Recognition of cytidylate kinase by a designed minibinder

The surface of cytidylate kinase covered by this minibinder lay mostly near the enzyme's C-terminus. It comprised an exposed β-strand, the loops at either end of it and the face of the following helix, and so offered both backbone hydrogen bonds and nonpolar side chains. The enzyme came from the TACK group of archaea.

Target sequence: MTNMIIAIAGFHGAGKSTIAKYIAKKYNLRYISSGELFRKIAGERGVSLSELSRIAEEDPSIDYEIDNRIREEAKKGSMVGDALLSGWMLKDVADIKIWLKAPLEVRVKRIADREGRDYNEVYNETLERENSERRRFRKYYGVDLDDLSIYDYILSTHLIDLNTLIKIIDEIISNYMVRREG

Starting binder sequence: MERYSLEGADYVSRERIGDRIYVRLRVKDDEDLVDAILRVLLQYYDRPGKRVEIEFNGNEVTIIV

The predicted pose of the binder on its target:
Amino acid sequence: MTNMIIAIAGFHGAGKSTIAKYIAKKYNLRYISSGELFRKIAGERGVSLSELSRIAEEDPSIDYEIDNRIREEAKKGSMVGDALLSGWMLKDVADIKIWLKAPLEVRVKRIADREGRDYNEVYNETLERENSERRRFRKYYGVDLDDLSIYDYILSTHLIDLNTLIKIIDEIISNYMVRREG
Amino acid sequence: MERYSLEGADYVSRERIGDRIYVRLRVKDDEDLVDAILRVLLQYYDRPGKRVEIEFNGNEVTIIV
Repeated sequence: MTNMIIAIAGFHGAGKSTIAKYIAKKYNLRYISSGELFRKIAGERGVSLSELSRIAEEDPSIDYEIDNRIREEAKKGSMVGDALLSGWMLKDVADIKIWLKAPLEVRVKRIADREGRDYNEVYNETLERENSERRRFRKYYGVDLDDLSIYDYILSTHLIDLNTLIKIIDEIISNYMVRREG
Repeated sequence: MERYSLEGADYVSRERIGDRIYVRLRVKDDEDLVDAILRVLLQYYDRPGKRVEIEFNGNEVTIIV
């Protein structure tokens, strides 16, 4: 309904999908996720997510396909993008760009609890994945993932109740909408 | 270091570090937290530097503008 493009970004376990899906539902926006696109590609190629990640280290076309799909969907308007690079990919068209952050140890614990996995195993996997993401996105896009200067809001997602965080996000969006009309 | 008091907040500090202002709040409950954050955002909305960071720690919050 409302023509608005919101970019939700952050590392795995920071809370992106929960927040982006909430926004999509409440504000009647299309939900577009790089994680779902990545899983779709892995399924189409008949490989695991870990194997596709290793392939992506040497083949930039996988990252380009996902990012191009996100940019093409943004041309249709009315979306929330849920991706590590969504702030950078949507930099020139997003109405609001939000980075969700939490300490690595907190994010690893969330992932391990959600997946029923050993903490140390998830820690090593997560660290490797994020180092790979930093290397690839610098190499292929010239993007420093630790450069958060493009975001309008940087919100920690730990040590706060989810419902309270949601209230704050709703106020951010509502205030934007009021000011856009003024 | 300046000390600020917002309605519903028990402790407030304001520090300038570089071109950013760090506002630290301690509040009693979640409704006061949301109200306090909004008051800070309204006070600093037009400030150069555009980006707003909000870090939570239970009943404490740091807002960087």

All structures and binding effects described here were computed, and none was measured experimentally. The binder had 65 residues, so every residue numbered above 100 belongs to the target.

In the starting model, the binder's third strand paired with the target strand through V52, I54 and F56, while its helix rested V34, I37 and L38 against the target helix. Each mutant was made from, and compared with, the best design up to that point, called the template.

D30→L + R51→I reduced predicted binding. In the template, D30 on the binder helix hydrogen-bonded to target T164, although it lay near the like charge of D161, and R51, in the loop before the pairing strand, leaned on target I154. The mutant could not be placed reliably on the target, so any relief of charge repulsion was apparently outweighed by other costs.

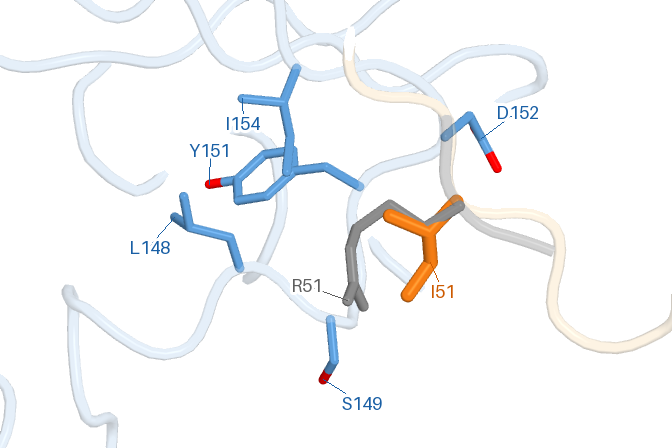
R51→I near target S149, Y151 and I154, with the old side chain in gray, the new one in orange and target residues in blue. Dashes in these pictures mark polar contacts in a single prediction; only those that persist from model to model count as bonds in the text.

I37→P + V52→Q also came out behind in the prediction. I37 had touched target I168, while V52 had lain against Y153 and made backbone hydrogen bonds with D152 and I154. No dependable complex emerged. Proline lacks the amide hydrogen that a helix needs, which made it a plausible cause, but the glutamine was not tested separately.

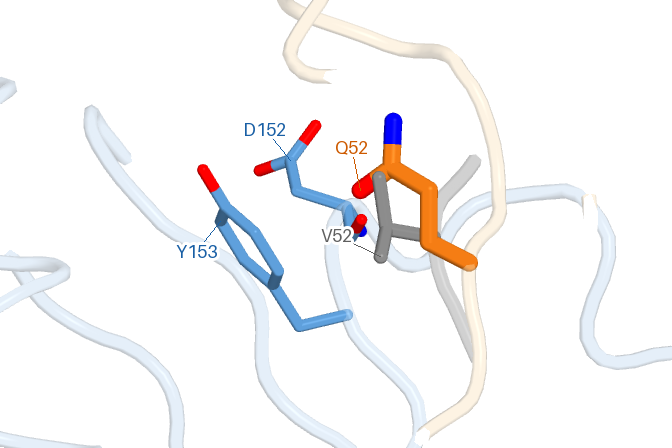
V52→Q beside target D152 and Y153.

With R51→K + V52→I, the modelled interaction became weaker. The mutations kept the positive charge of the residue next to target I154 and the branched, nonpolar character of the one next to Y153. Even so, the binding geometry became uncertain, a result the original contacts did not explain.

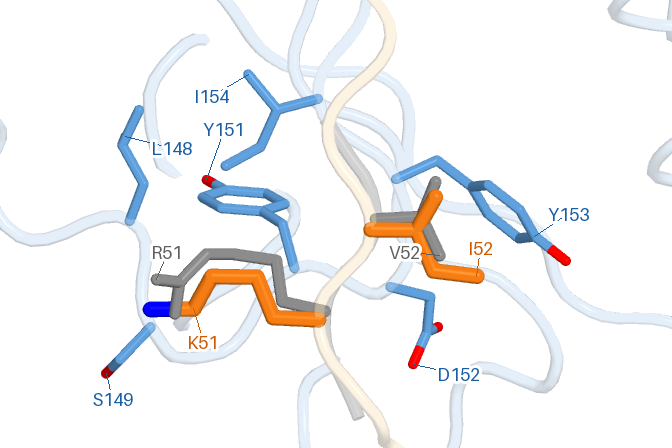
R51→K + V52→I with target Y151, D152, Y153 and I154.

The mutant E53→Y + E55→D ranked lower than the template. Both glutamates belonged to the pairing strand, where E53 rested on target I154 and E55 formed a salt bridge with K101. Replacing an acid near this lysine with a bulky ring may have been unfavorable, but the mutant's position was too doubtful to reveal its contacts.

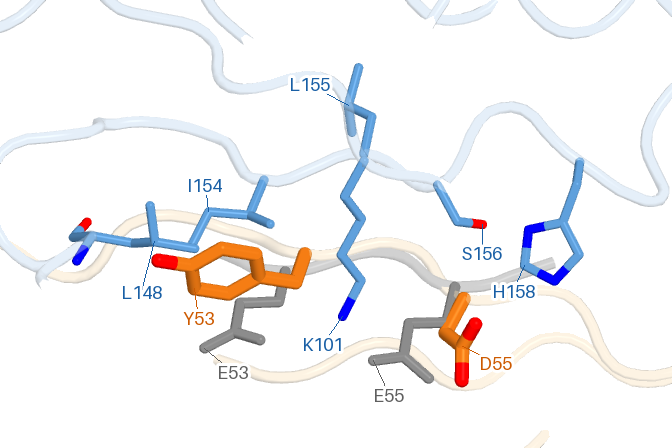
E53→Y + E55→D, laid onto the template's pose, near target K101, I154 and S156.

E53→N + I54→V impaired predicted binding. Asparagine removed the charge at position 53, and valine shortened a residue that had packed against target L155 while bonding through its backbone to I154 and S156. Without a trustworthy model of the complex, neither change could be singled out.

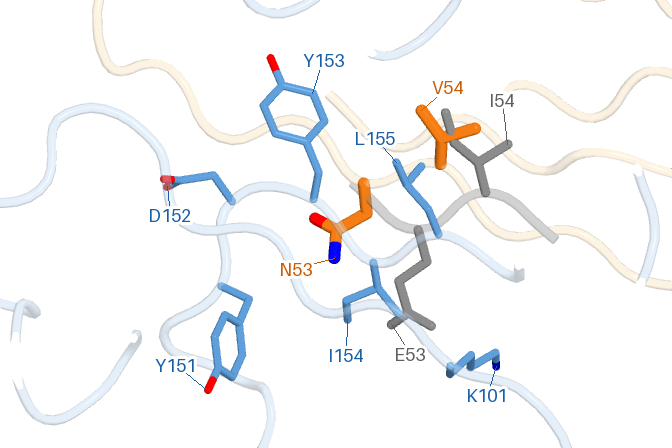
E53→N + I54→V with target K101, Y153, I154 and L155.

Predicted binding was reduced by F56→S + G58→F. The ring of F56 had lain against target S156, I160 and I168, spanning strand, loop and helix, whereas G58 in the following binder loop only grazed L159. The mutant found no well-defined placement, suggesting that a ring farther along the chain could not stand in for the original. The starting design remained the template.

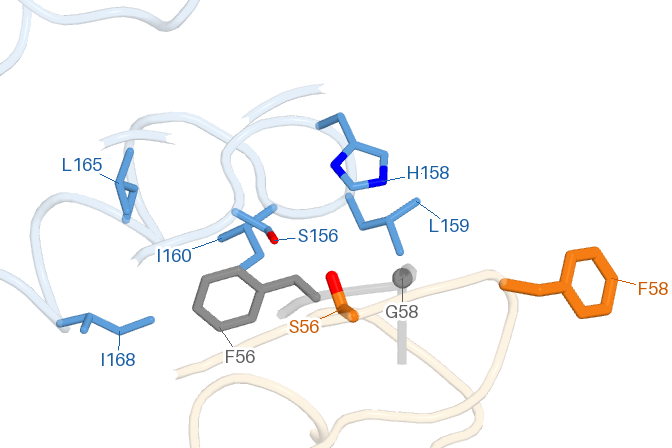
F56→S + G58→F among target S156, L159, I160 and I168.

R51→P + E55→D came out far ahead in the prediction. Where arginine had packed only against target I154, proline also reached S149 and Y151. The shorter D55 gave up packing against K101 but kept the salt bridge, and binder E53 now paired with the same lysine. Proline's compact, rigid ring may have both fitted the target loop and steadied the entry to the pairing strand. The gain belonged to the pair, however, and both mutations were carried into the new template.

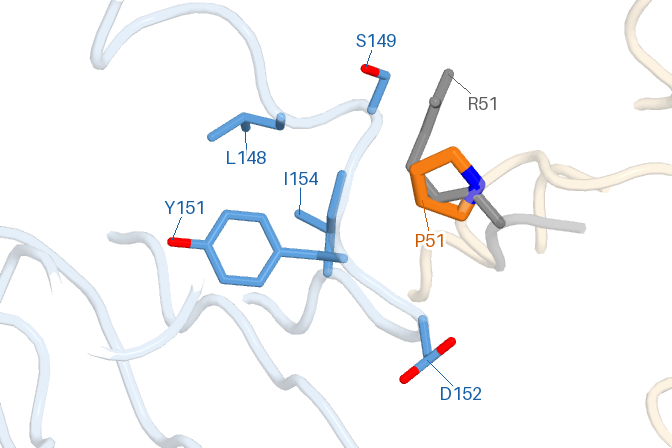
R51→P beside target S149, Y151 and I154.

L41→F + E53→A made the modelled interaction much weaker. L41 on the binder helix had contacted target Y153, and E53 had engaged both K101 and I154. The mutant had no reliable bound arrangement. Alanine could not form the salt bridge, and phenylalanine may have crowded the space beside the tyrosine.

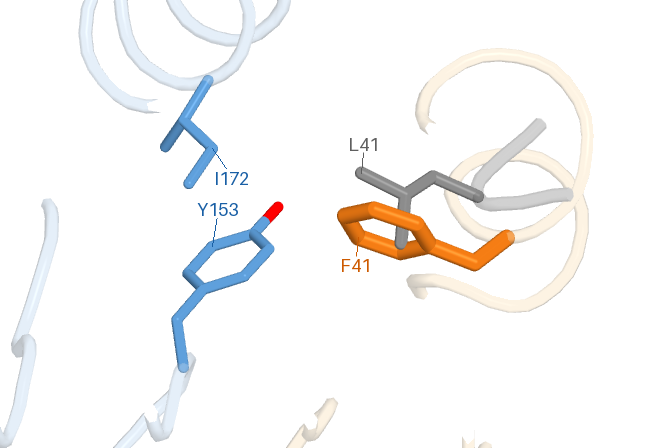
L41→F near target Y153 and I172.

L38→Y + P51→Y ranked lower. Y38 retained the leucine's contact with target E171 and extended to N175, while Y51 kept S149 and I154 but exchanged Y151 for D152. The larger rings thus found surface to touch without any net benefit, possibly because the loop had lost the restraint of proline.

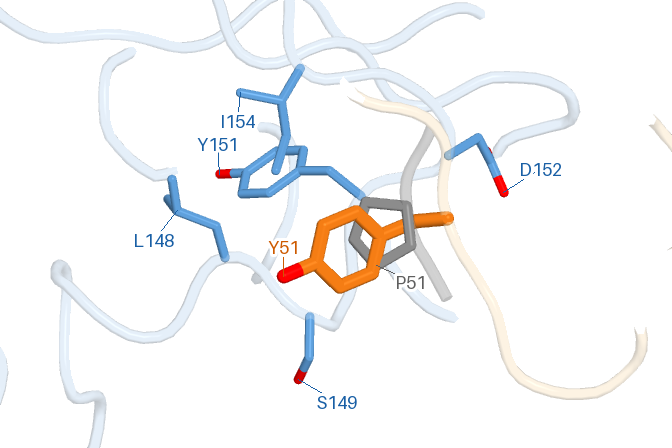
P51→Y with target S149, Y151, D152 and I154.

D30→W + L38→K left predicted binding essentially unchanged. Tryptophan removed the acid near target D161 but lost the hydrogen bond to T164, which it merely brushed. K38 still lay against E171 and added a salt bridge to it, while the backbone hydrogen bond from binder F56 to S156 disappeared. Gains and losses seemed to cancel, and the template was retained.

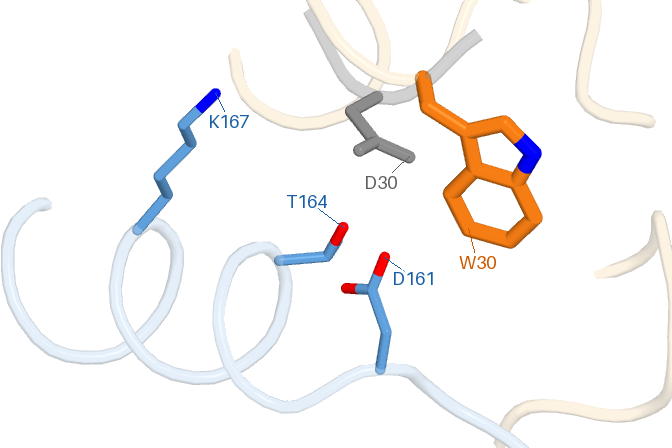
D30→W near target D161, T164 and K167.

P51→Q + F56→S fell far behind in the prediction. Glutamine stayed against target I154 and hydrogen-bonded to the backbone of L148 and Y151, but lacked proline's packing against S149 and Y151. Serine touched L159 in place of the phenylalanine's contacts with S156, I160 and I168. Elsewhere, binder D30 let go of T164, and new contacts included a hydrogen bond from D55 to target S156. The added polar bonds apparently could not repay the lost packing, and both mutants with serine at position 56 had now ranked lower.

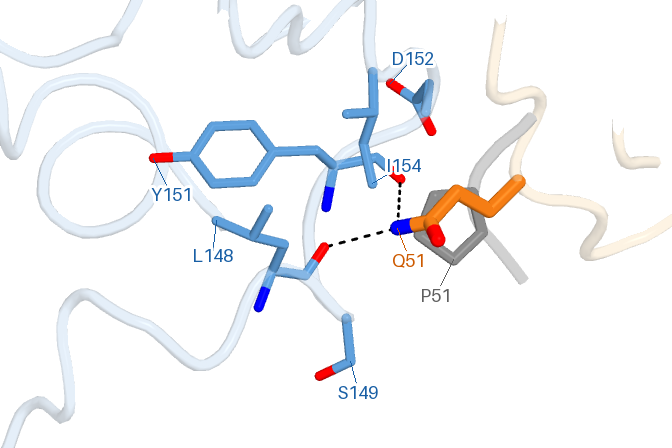
P51→Q beside target L148, Y151 and I154.

With V34→P + I54→S, predicted binding was sharply reduced. V34 had rested on target K167 and I54 on L155, and the mutant could not be positioned with confidence. Both parts of the interface were probably affected, with proline disturbing the helix and serine removing nonpolar bulk from the middle of the pairing strand.

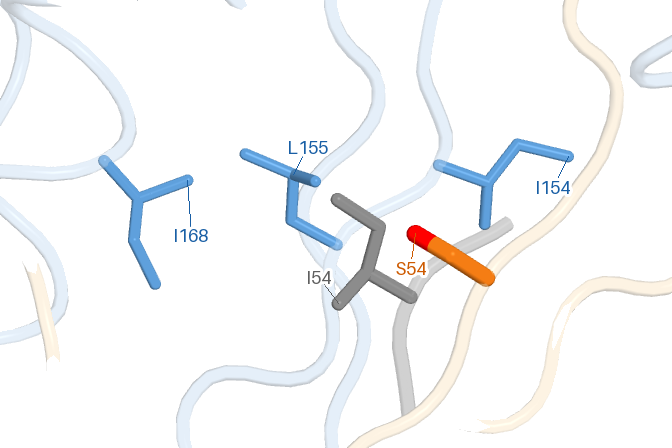
I54→S, laid onto the template's pose, with target I154, L155 and I168.

R16→E + L38→M strengthened the modelled interaction. Position 16, on the binder's first strand, made no lasting contact with the target in either form. The flexible methionine kept the contact with target E171 and also reached the nonpolar I172. Near the binder's N-terminus, R3 gained a salt bridge with E171 and Y4 a hydrogen bond to N175, although F56 lost its backbone bond to S156. Methionine offered the more direct explanation, but an indirect effect of the charge reversal could not be excluded. This mutant became the template.

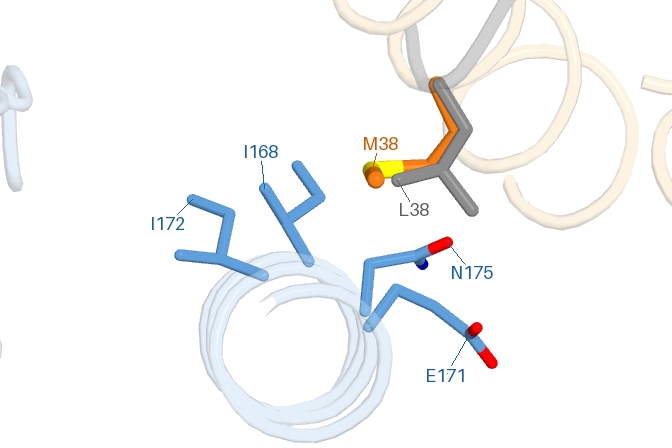
L38→M among target I168, E171, I172 and N175.

V52→K + I54→V ranked about level with that template. Both new residues preserved the backbone hydrogen bonds and the packing against target Y153 and L155, the lysine presumably using the hydrocarbon part of its side chain. Binder L42 and K50 picked up contacts with N175 and I150, respectively, while I37 parted from I168 and E53 lost its salt bridge to K101. The strand pairing tolerated these side chains, but the mutations were not carried forward.

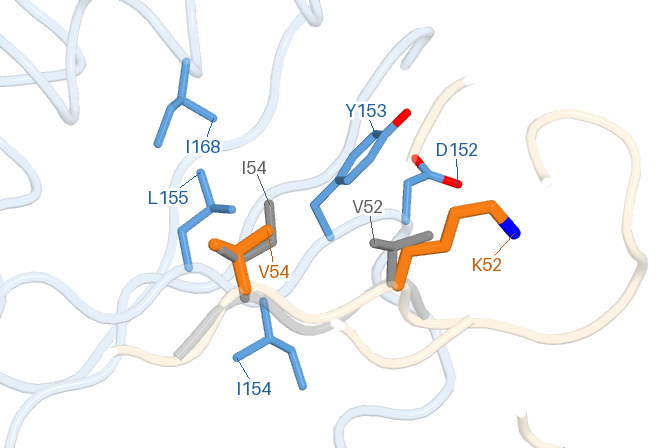
V52→K + I54→V along target D152, Y153, I154 and L155.

S13→A + V61→A was predicted to improve binding. Neither position, on the binder's first and fourth strands, touched the target steadily before or after mutation. Nevertheless, F56 recovered its backbone bond to target S156 and added packing against L165, and G58 formed a backbone hydrogen bond with L159. Binder R3 and Y4 lost their interactions with E171. The alanines may have let the binder's sheet settle differently against the target loop, though their separate roles were unknown. Both were kept.

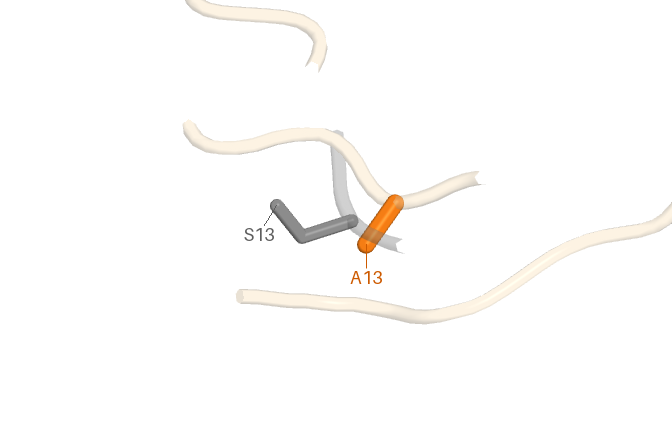
S13→A, with no target residue close enough to be drawn.

The best design overall therefore carried S13→A + R16→E + L38→M + R51→P + E55→D + V61→A. It ranked far higher than the starting binder, and its interface was predicted with confidence.

Final binder sequence: MERYSLEGADYVAREEIGDRIYVRLRVKDDEDLVDAIMRVLLQYYDRPGKPVEIDFNGNEATIIV

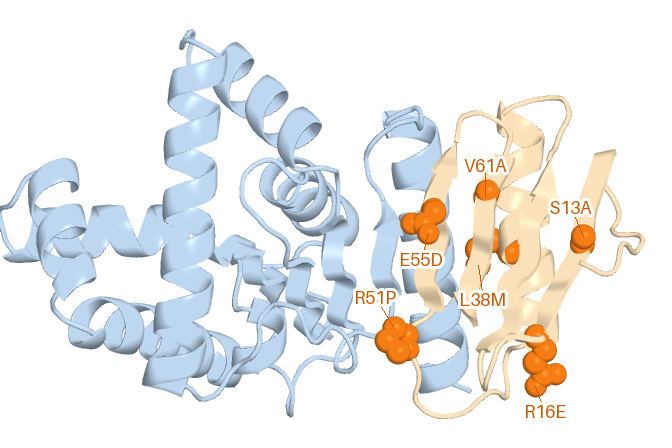
The whole final complex, with the target in pale blue, the binder in pale orange and side chains that differ from the start as orange spheres.

The predictions favored a binder that extended the target's sheet, with backbone hydrogen bonds from positions 52, 54 and 56 to target D152, I154 and S156, continued by glycine 58 to L159. They favored proline at 51 against S149, Y151 and I154, acidic side chains at 53 and 55 facing K101, a branched nonpolar residue at 54 on L155, and phenylalanine at 56 among I160, L165 and I168. Position 52 covered Y153 with either valine or lysine. Along the target helix, the favored design placed valine at 34 against K167 and I168, methionine at 38 against E171 and tyrosine at 45 against R179.

The changes to avoid, judged always from paired mutations, were proline in the binder helix, serine at 54 or 56, loss of the acid at 53 and replacement of the proline at 51. Added aromatic bulk brought no predicted gain in any mutant that carried it. The models favored intact strand pairing, flanked by close nonpolar packing and by negative charge next to K101.